Interviewer: The target is a DUF2384 domain-containing protein from Xanthomonadaceae.

Target sequence: MSDRDDWDRFVAAIATEWVDNPTTRKILQLTSDKDLAMAIWACLRSQSLEWMQRAVPVLDGARPIDMLSSESAKDKLRWVLISNPWW

Starting nanobody: EVQLVESGGGVVQPGGSLRLSCAASGSDLGFFLMAWYRQAPGKQRELVALIFKSGSSFSADSVKGRFTISRVNAKDTVYLQMNSLRPEDTALYYCYMLSDYDGIVNHYWGQGTLVTVSS

This is the structural model for those sequences.
Amino acid sequence: MSDRDDWDRFVAAIATEWVDNPTTRKILQLTSDKDLAMAIWACLRSQSLEWMQRAVPVLDGARPIDMLSSESAKDKLRWVLISNPWW
Amino acid sequence: EVQLVESGGGVVQPGGSLRLSCAASGSDLGFFLMAWYRQAPGKQRELVALIFKSGSSFSADSVKGRFTISRVNAKDTVYLQMNSLRPEDTALYYCYMLSDYDGIVNHYWGQGTLVTVSS
């Protein structure tokens, strides 16, 4: 079972939720990763930017914006976005 | 005030089918995502399937090809058609909905409906 196959299927499913607005432009600027930006927007909507900067318990208190430095860190973020509505 | 009410759970033999329903009551009309989660005894709650207002959907690999999620936007209702049920599908199934209303994202959970697949 490939976590990346699940991610690719998820991204394909949510692509139509993407819209061009000031919030989504900022998400894309911060992530530099279109698929991840689409997933954050699809799940968090108007709270996307606040969520990216919040210490998130399911990430062991890390901020999503600090999880962009490596594919390993981004994989944790991808898993959170697919699997749980994370507080 | 929004309440989610699940129905359709029950006891079924392996290979059987069930259809779960969940309806939202109240006046929060901004649901952009509806989903089903499940929790088996001793396990963490896990995503089963989700569907967006647009109709785009995703299912976990463990249920892909067997479970189908659908929604009726005019009624704020989501369904889960479960086919080819297996004992490992036994769990409490929760309805979940997200709204983005007046700049606030709200999370709603149902109370759960039990599905038991007995050999």

Designer: Every structure and binding effect here is computed rather than measured, so however plausible, each is only a prediction.

Interviewer: The first round is L33R, numbering sequentially along each chain. The binder's Leu33, in CDR1, has no steady contact with the target. How does the variant bind compared with its parent, the best design so far?

Designer: About as tightly, by prediction, so the parent stays. Arg33 rests against target Cys43, and the binder's framework trades contacts with target Pro85 for others with Ser83 and Trp87. Those changes may cancel out.

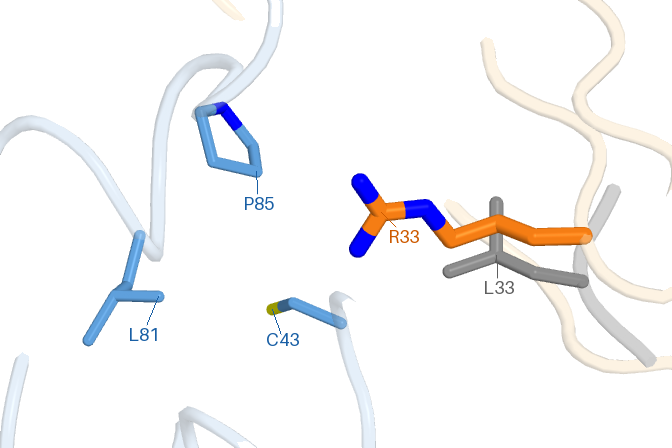
L33R near target Cys43, Leu81 and Pro85, with the old side chain gray, the new one orange and target residues blue. Each close-up shows one of several predicted models, with close polar atoms joined by dashes; the description keeps to bonds found in a majority of the models.

Interviewer: Ser56 in CDR2 hydrogen-bonds to target Thr16. What does S56R do to binding?

Designer: It is predicted to impair it severely. The variant has no reliable placement on the target, so I can only infer that arginine is too bulky here.

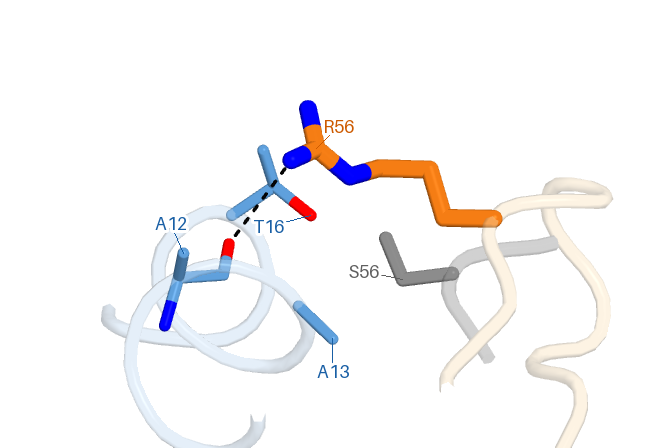
S56R beside target Ala12, Ala13 and Thr16.

Interviewer: Asp100 in CDR3 lies against target Arg45 and hydrogen-bonds to Ser46's side chain and backbone. Is the D100S version a better binder?

Designer: No, a far poorer one in the prediction, with no dependable pose. Serine is shorter and neutral, so it probably forfeits the attraction to that arginine.

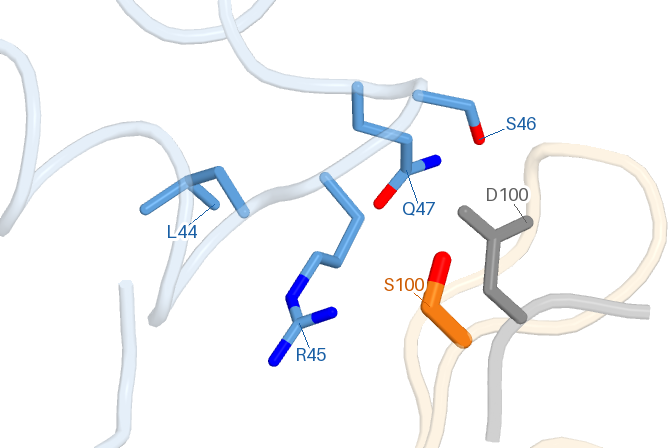
D100S with target Leu44, Arg45, Ser46 and Gln47.

Interviewer: Take D100N together with V105L. Besides that same aspartate, this replaces CDR3's Val105, which touches target Gln47. Gain or loss?

Designer: A large predicted loss, and the binding arrangement is uncertain. Asparagine keeps aspartate's shape without its charge, which again suggests the charge matters, though the leucine could share the blame.

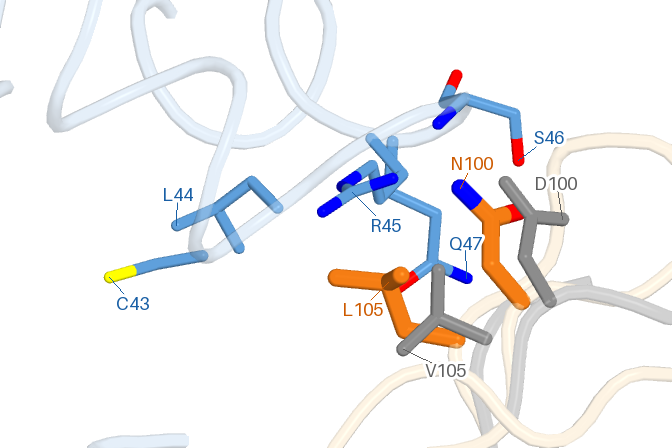
D100N and V105L, laid onto the parent's pose, with target Cys43 through Gln47.

Interviewer: Ser54 in CDR2 hydrogen-bonds to target Glu17. Does binding get better or worse with S54G?

Designer: Neither, as modelled. Glycine makes no lasting contact, and binder Leu47 slips off target Ile82. The serine's bond seems worth little, perhaps because water can replace it.

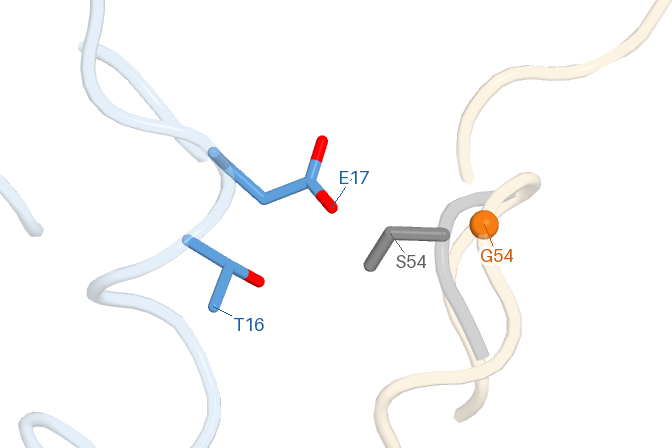
S54G next to target Thr16 and Glu17.

Interviewer: Back to binder Val105, against target Gln47. Is V105T likely to strengthen binding?

Designer: No, it is expected to be neutral. Threonine keeps that contact and hydrogen-bonds to target Leu44's backbone, while binder Leu47 loses target Ile82. The new bond may only repay the cost of stripping water from the hydroxyl.

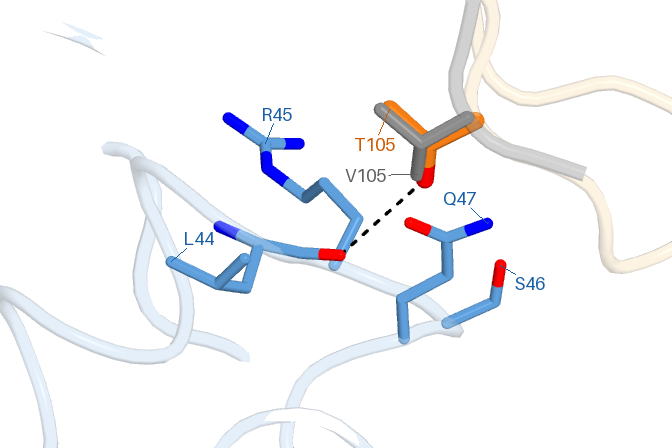
V105T alongside target Leu44, Arg45, Ser46 and Gln47.

Interviewer: Phe58 in CDR2 nestles among target Arg9, Phe10 and Ile82. How does F58M compare with the parent?

Designer: It is predicted to bind more weakly, and its contacts can't be placed with confidence. Methionine is hydrophobic too, but a flexible chain probably substitutes poorly for a flat ring.

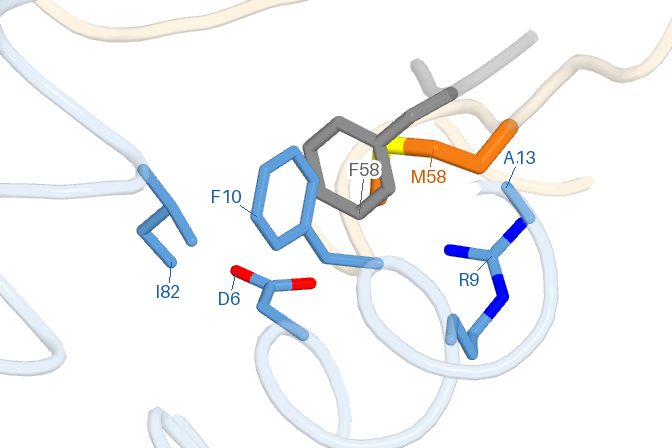
F58M among target Asp6, Arg9, Phe10, Ala13 and Ile82.

Interviewer: Phe32 in CDR1 leans on target Arg45. What is the effect of F32Y?

Designer: It enhances predicted binding, and this variant becomes the parent. Tyr32 keeps target Arg45, reaches Glu17 and Ala42, and hydrogen-bonds to Ala42's backbone. The added hydroxyl plausibly anchors the ring. Binder Asp100 also gains a salt bridge to target Arg45 while giving up its bond to Ser46's backbone, and binder Asp61 and Tyr96 leave target Met1 and Pro85, respectively.

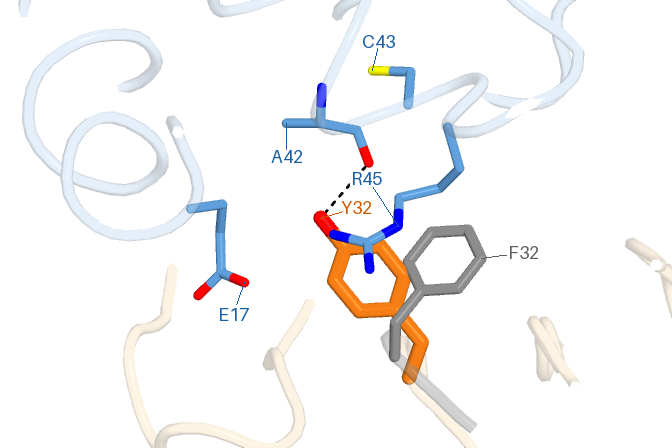
F32Y with target Glu17, Ala42, Cys43 and Arg45.

Interviewer: Binder Ser54 still hydrogen-bonds to target Glu17. Does S54K make a better binder?

Designer: No, the two are predicted to be on par. Lysine only grazes target Thr16 and Glu17, and binder Leu47 loses target Ser83. No steady salt bridge forms, so the opposite charges apparently bring little.

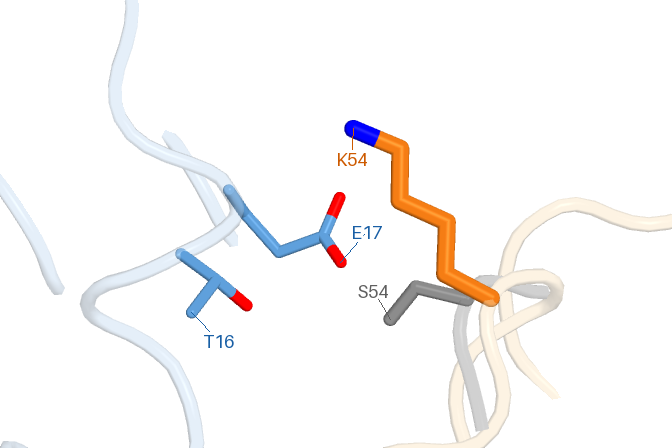
S54K near target Thr16 and Glu17.

Interviewer: In this parent, His107 in CDR3 touches target Trp87. Is H107F a gain or a loss?

Designer: Seemingly a wash in the prediction, so histidine stays. Phenylalanine merely brushes target Cys43 and Leu44, and binder Leu47 again loses target Ser83. The ring may sit too loosely to bury much surface.

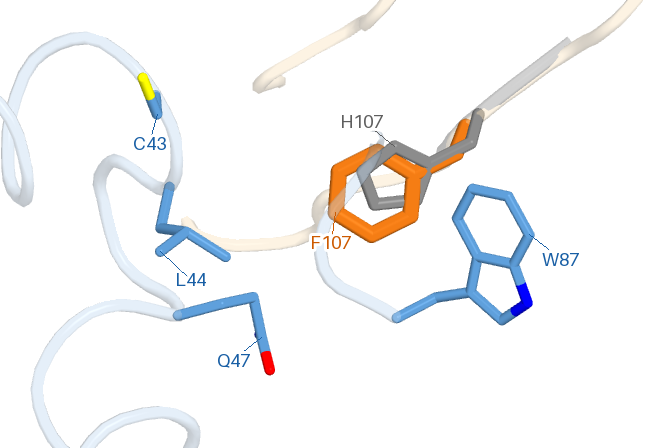
H107F beside target Cys43, Leu44, Gln47 and Trp87.

Interviewer: Ala35 in CDR1 makes no consistent contact with the target. Better or worse with A35F?

Designer: Much worse, by prediction, with no credible complex emerging. Contacts don't explain it, though a large ring here might crowd the interface or the nanobody's own fold.

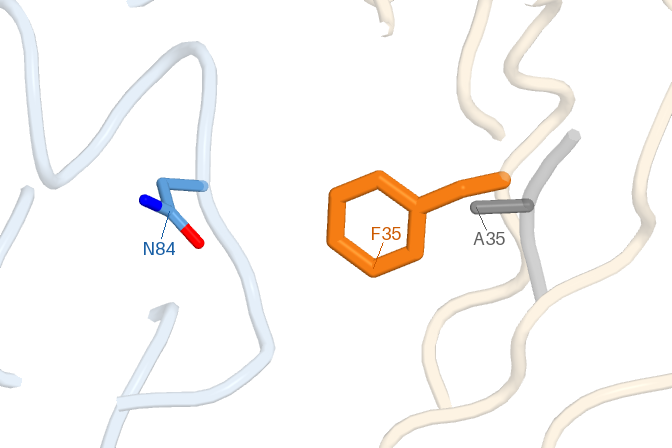
A35F near target Asn84.

Interviewer: Is F58V likely to strengthen binding? It replaces the binder ring lying against target Arg9, Phe10 and Ile82.

Designer: No, it is expected to weaken it greatly, and the pose is unresolved. Short, branched valine probably cannot span the surface that the ring covers.

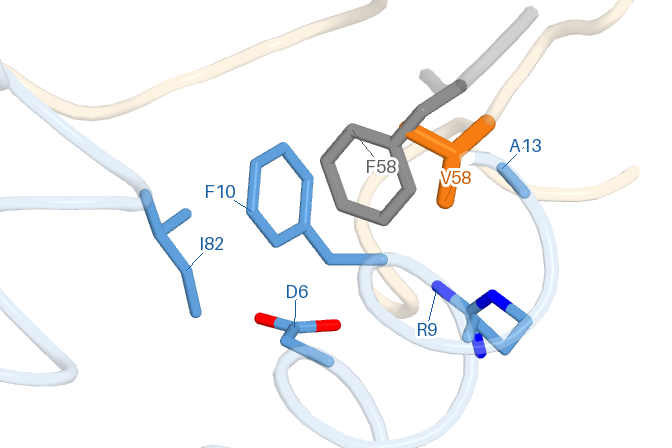
F58V with target Asp6, Arg9, Phe10, Ala13 and Ile82.

Interviewer: And F58Y, on that same patch? How does it bind relative to the parent?

Designer: Much the same, as computed, so Phe58 stays. Tyrosine holds target Arg9 and Phe10 but not Ile82, and binder Leu47 loses target Ser83. Set beside methionine and valine, this suggests that the aromatic ring is what counts.

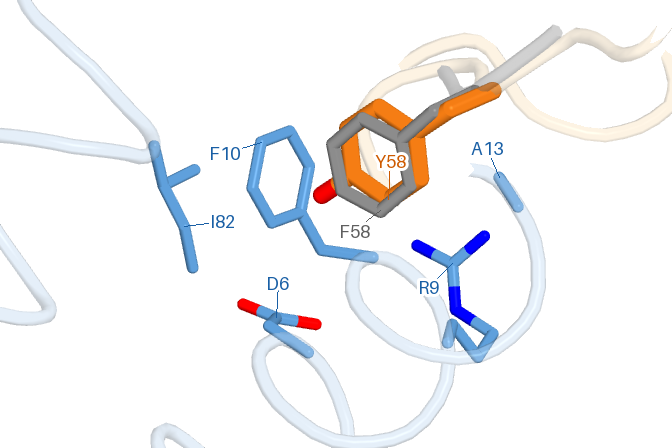
F58Y among target Asp6, Arg9, Phe10, Ala13 and Ile82.

Interviewer: Phe52 in CDR2 contacts target Ile14, Glu17 and Ala42. What does F52L do?

Designer: It improves predicted binding and joins Tyr32 in the new parent. Leucine keeps target Ile14 and Glu17 but releases Ala42. The binder's own Arg45 now meets target Trp86, and binder Phe58 reaches target Asp6. A smaller side chain may let the nanobody settle more comfortably. That apparently outweighs binder Ser54 losing its bond to Glu17, binder Leu47 leaving target Ser83, and binder Asp61 approaching the similarly charged target Asp5.

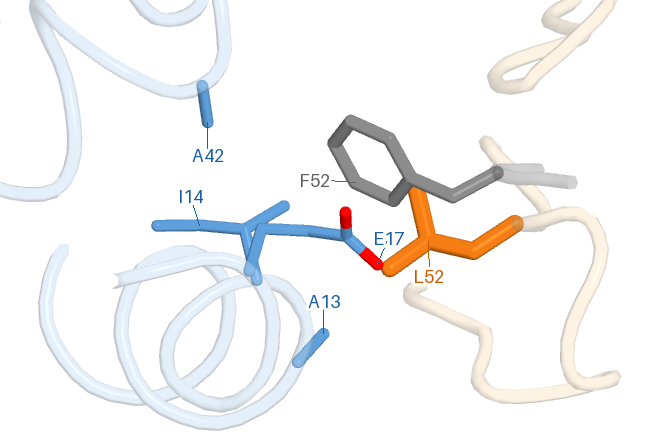
F52L beside target Ala13, Ile14, Glu17 and Ala42.

Interviewer: Binder Leu52 now sits on target Ile14 and Glu17. Is the L52Y version the better binder?

Designer: No, it is predicted to be far poorer. Tyrosine regains target Ala42, and binder Ser54 bonds to Glu17 again, while binder Ser56 switches its bond from target Ala13's backbone to Thr16. But binder Tyr32 loses target Glu17, and binder Leu50 loses target Phe10. I infer that the bigger ring wedges the neighbouring packing apart.

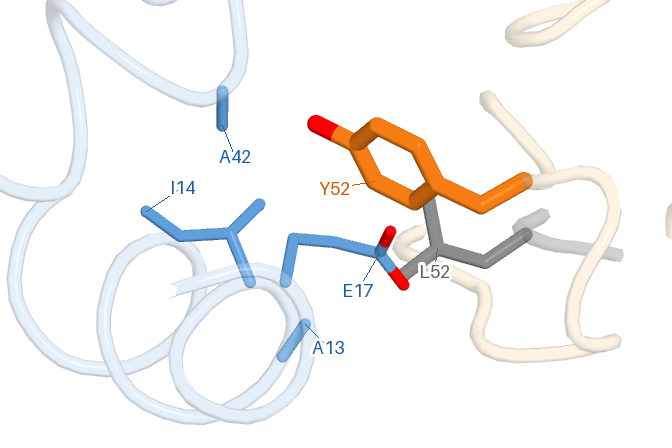
L52Y with target Ala13, Ile14, Glu17 and Ala42.

Interviewer: Binder Leu33 still has no regular partner on the target. Is L33R a gain or a loss on the current parent?

Designer: A predicted loss this time. Arginine only skims target Phe10, Ile14, Glu17, Ala42 and Cys43. Binder His107 gains packing and a hydrogen bond with target Trp86, but binder Tyr37, Arg45 and Phe58 lose target Pro85, Trp86 and Ile82, respectively. A long, charged side chain in these largely nonpolar surroundings may be tolerable in the starting fit yet disruptive in this one.

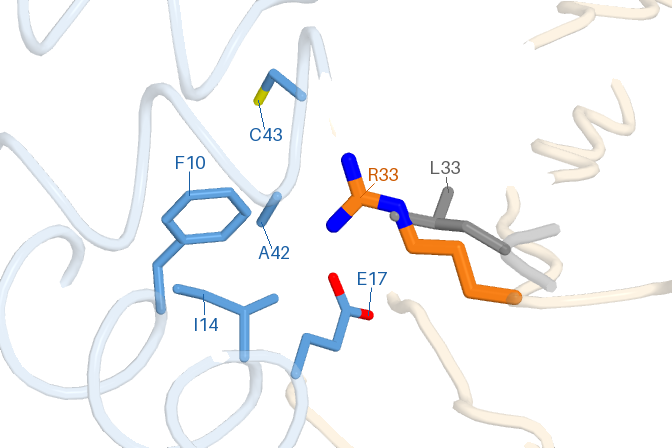
L33R among target Phe10, Ile14, Glu17, Ala42 and Cys43.

Interviewer: This round pairs L98I with H107F, both in CDR3. Leu98 touches target Cys43, and His107 now hydrogen-bonds to target Gln47. Does binding get better or worse?

Designer: Better, according to the prediction, and both swaps are kept. Ile98 makes only glancing contact with target Ala42 and Cys43, while Phe107 settles against target Leu44, Gln47 and Trp87. Binder Val105 adds a backbone hydrogen bond to Gln47. Isoleucine might reshape the loop so that the ring fits. However, H107F alone is neutral on an earlier parent and L98I never appears alone, so neither can take the credit.

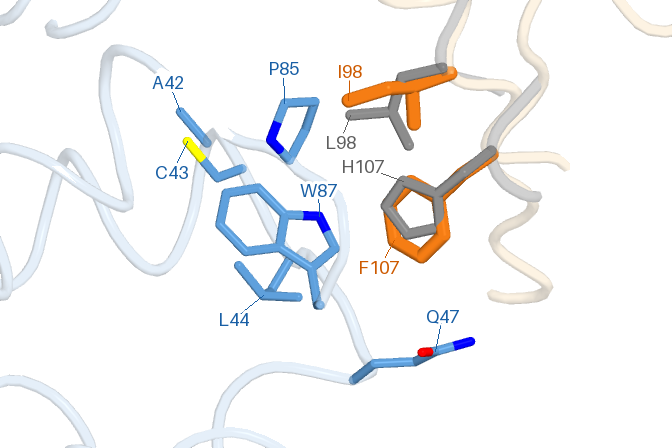
L98I and H107F with target Ala42, Cys43, Leu44, Gln47, Pro85 and Trp87.

Interviewer: Which design comes out best overall?

Designer: That one, carrying F32Y, F52L, L98I and H107F. It is predicted to bind far better than the starting nanobody, with a confidently modelled interface.

Its sequence: EVQLVESGGGVVQPGGSLRLSCAASGSDLGFYLMAWYRQAPGKQRELVALILKSGSSFSADSVKGRFTISRVNAKDTVYLQMNSLRPEDTALYYCYMISDYDGIVNFYWGQGTLVTVSS

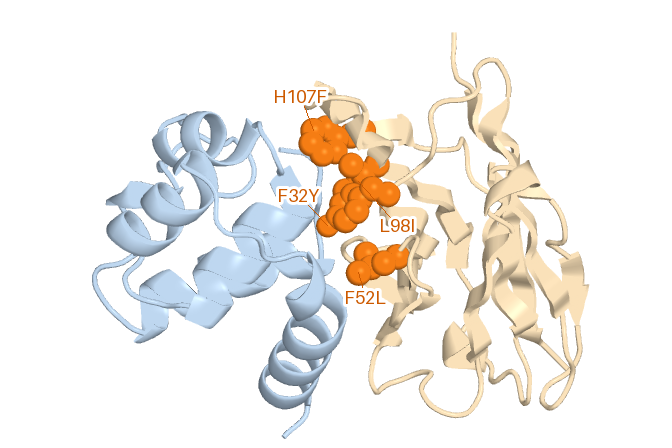
The whole final complex, with the target pale blue, the binder pale orange and side chains that differ from the start as orange spheres.

Interviewer: What does this target want from a binder?

Designer: Against the target's helical face, the predictions favor an aromatic ring at binder position 58, covering target Arg9 and Phe10, and a medium-sized hydrophobic leucine at 52, meeting target Ile14 and Glu17. Around target Arg45, they favor a negative charge at binder position 100 and a tyrosine at 32 that can also bond to target Ala42's backbone. Phenylalanine at 107, accompanied by isoleucine at 98, suits the patch formed by target Leu44, Gln47 and Trp87. Binder positions 54 and 105 tolerate some change, and a hydrogen bond from either side chain brings no evident predicted benefit.

On the binder, the predictions argue against removing the charge at 100 or the ring at 58, and against phenylalanine at 35, tyrosine at 52, and arginine at 56 or, in the improved design, at 33.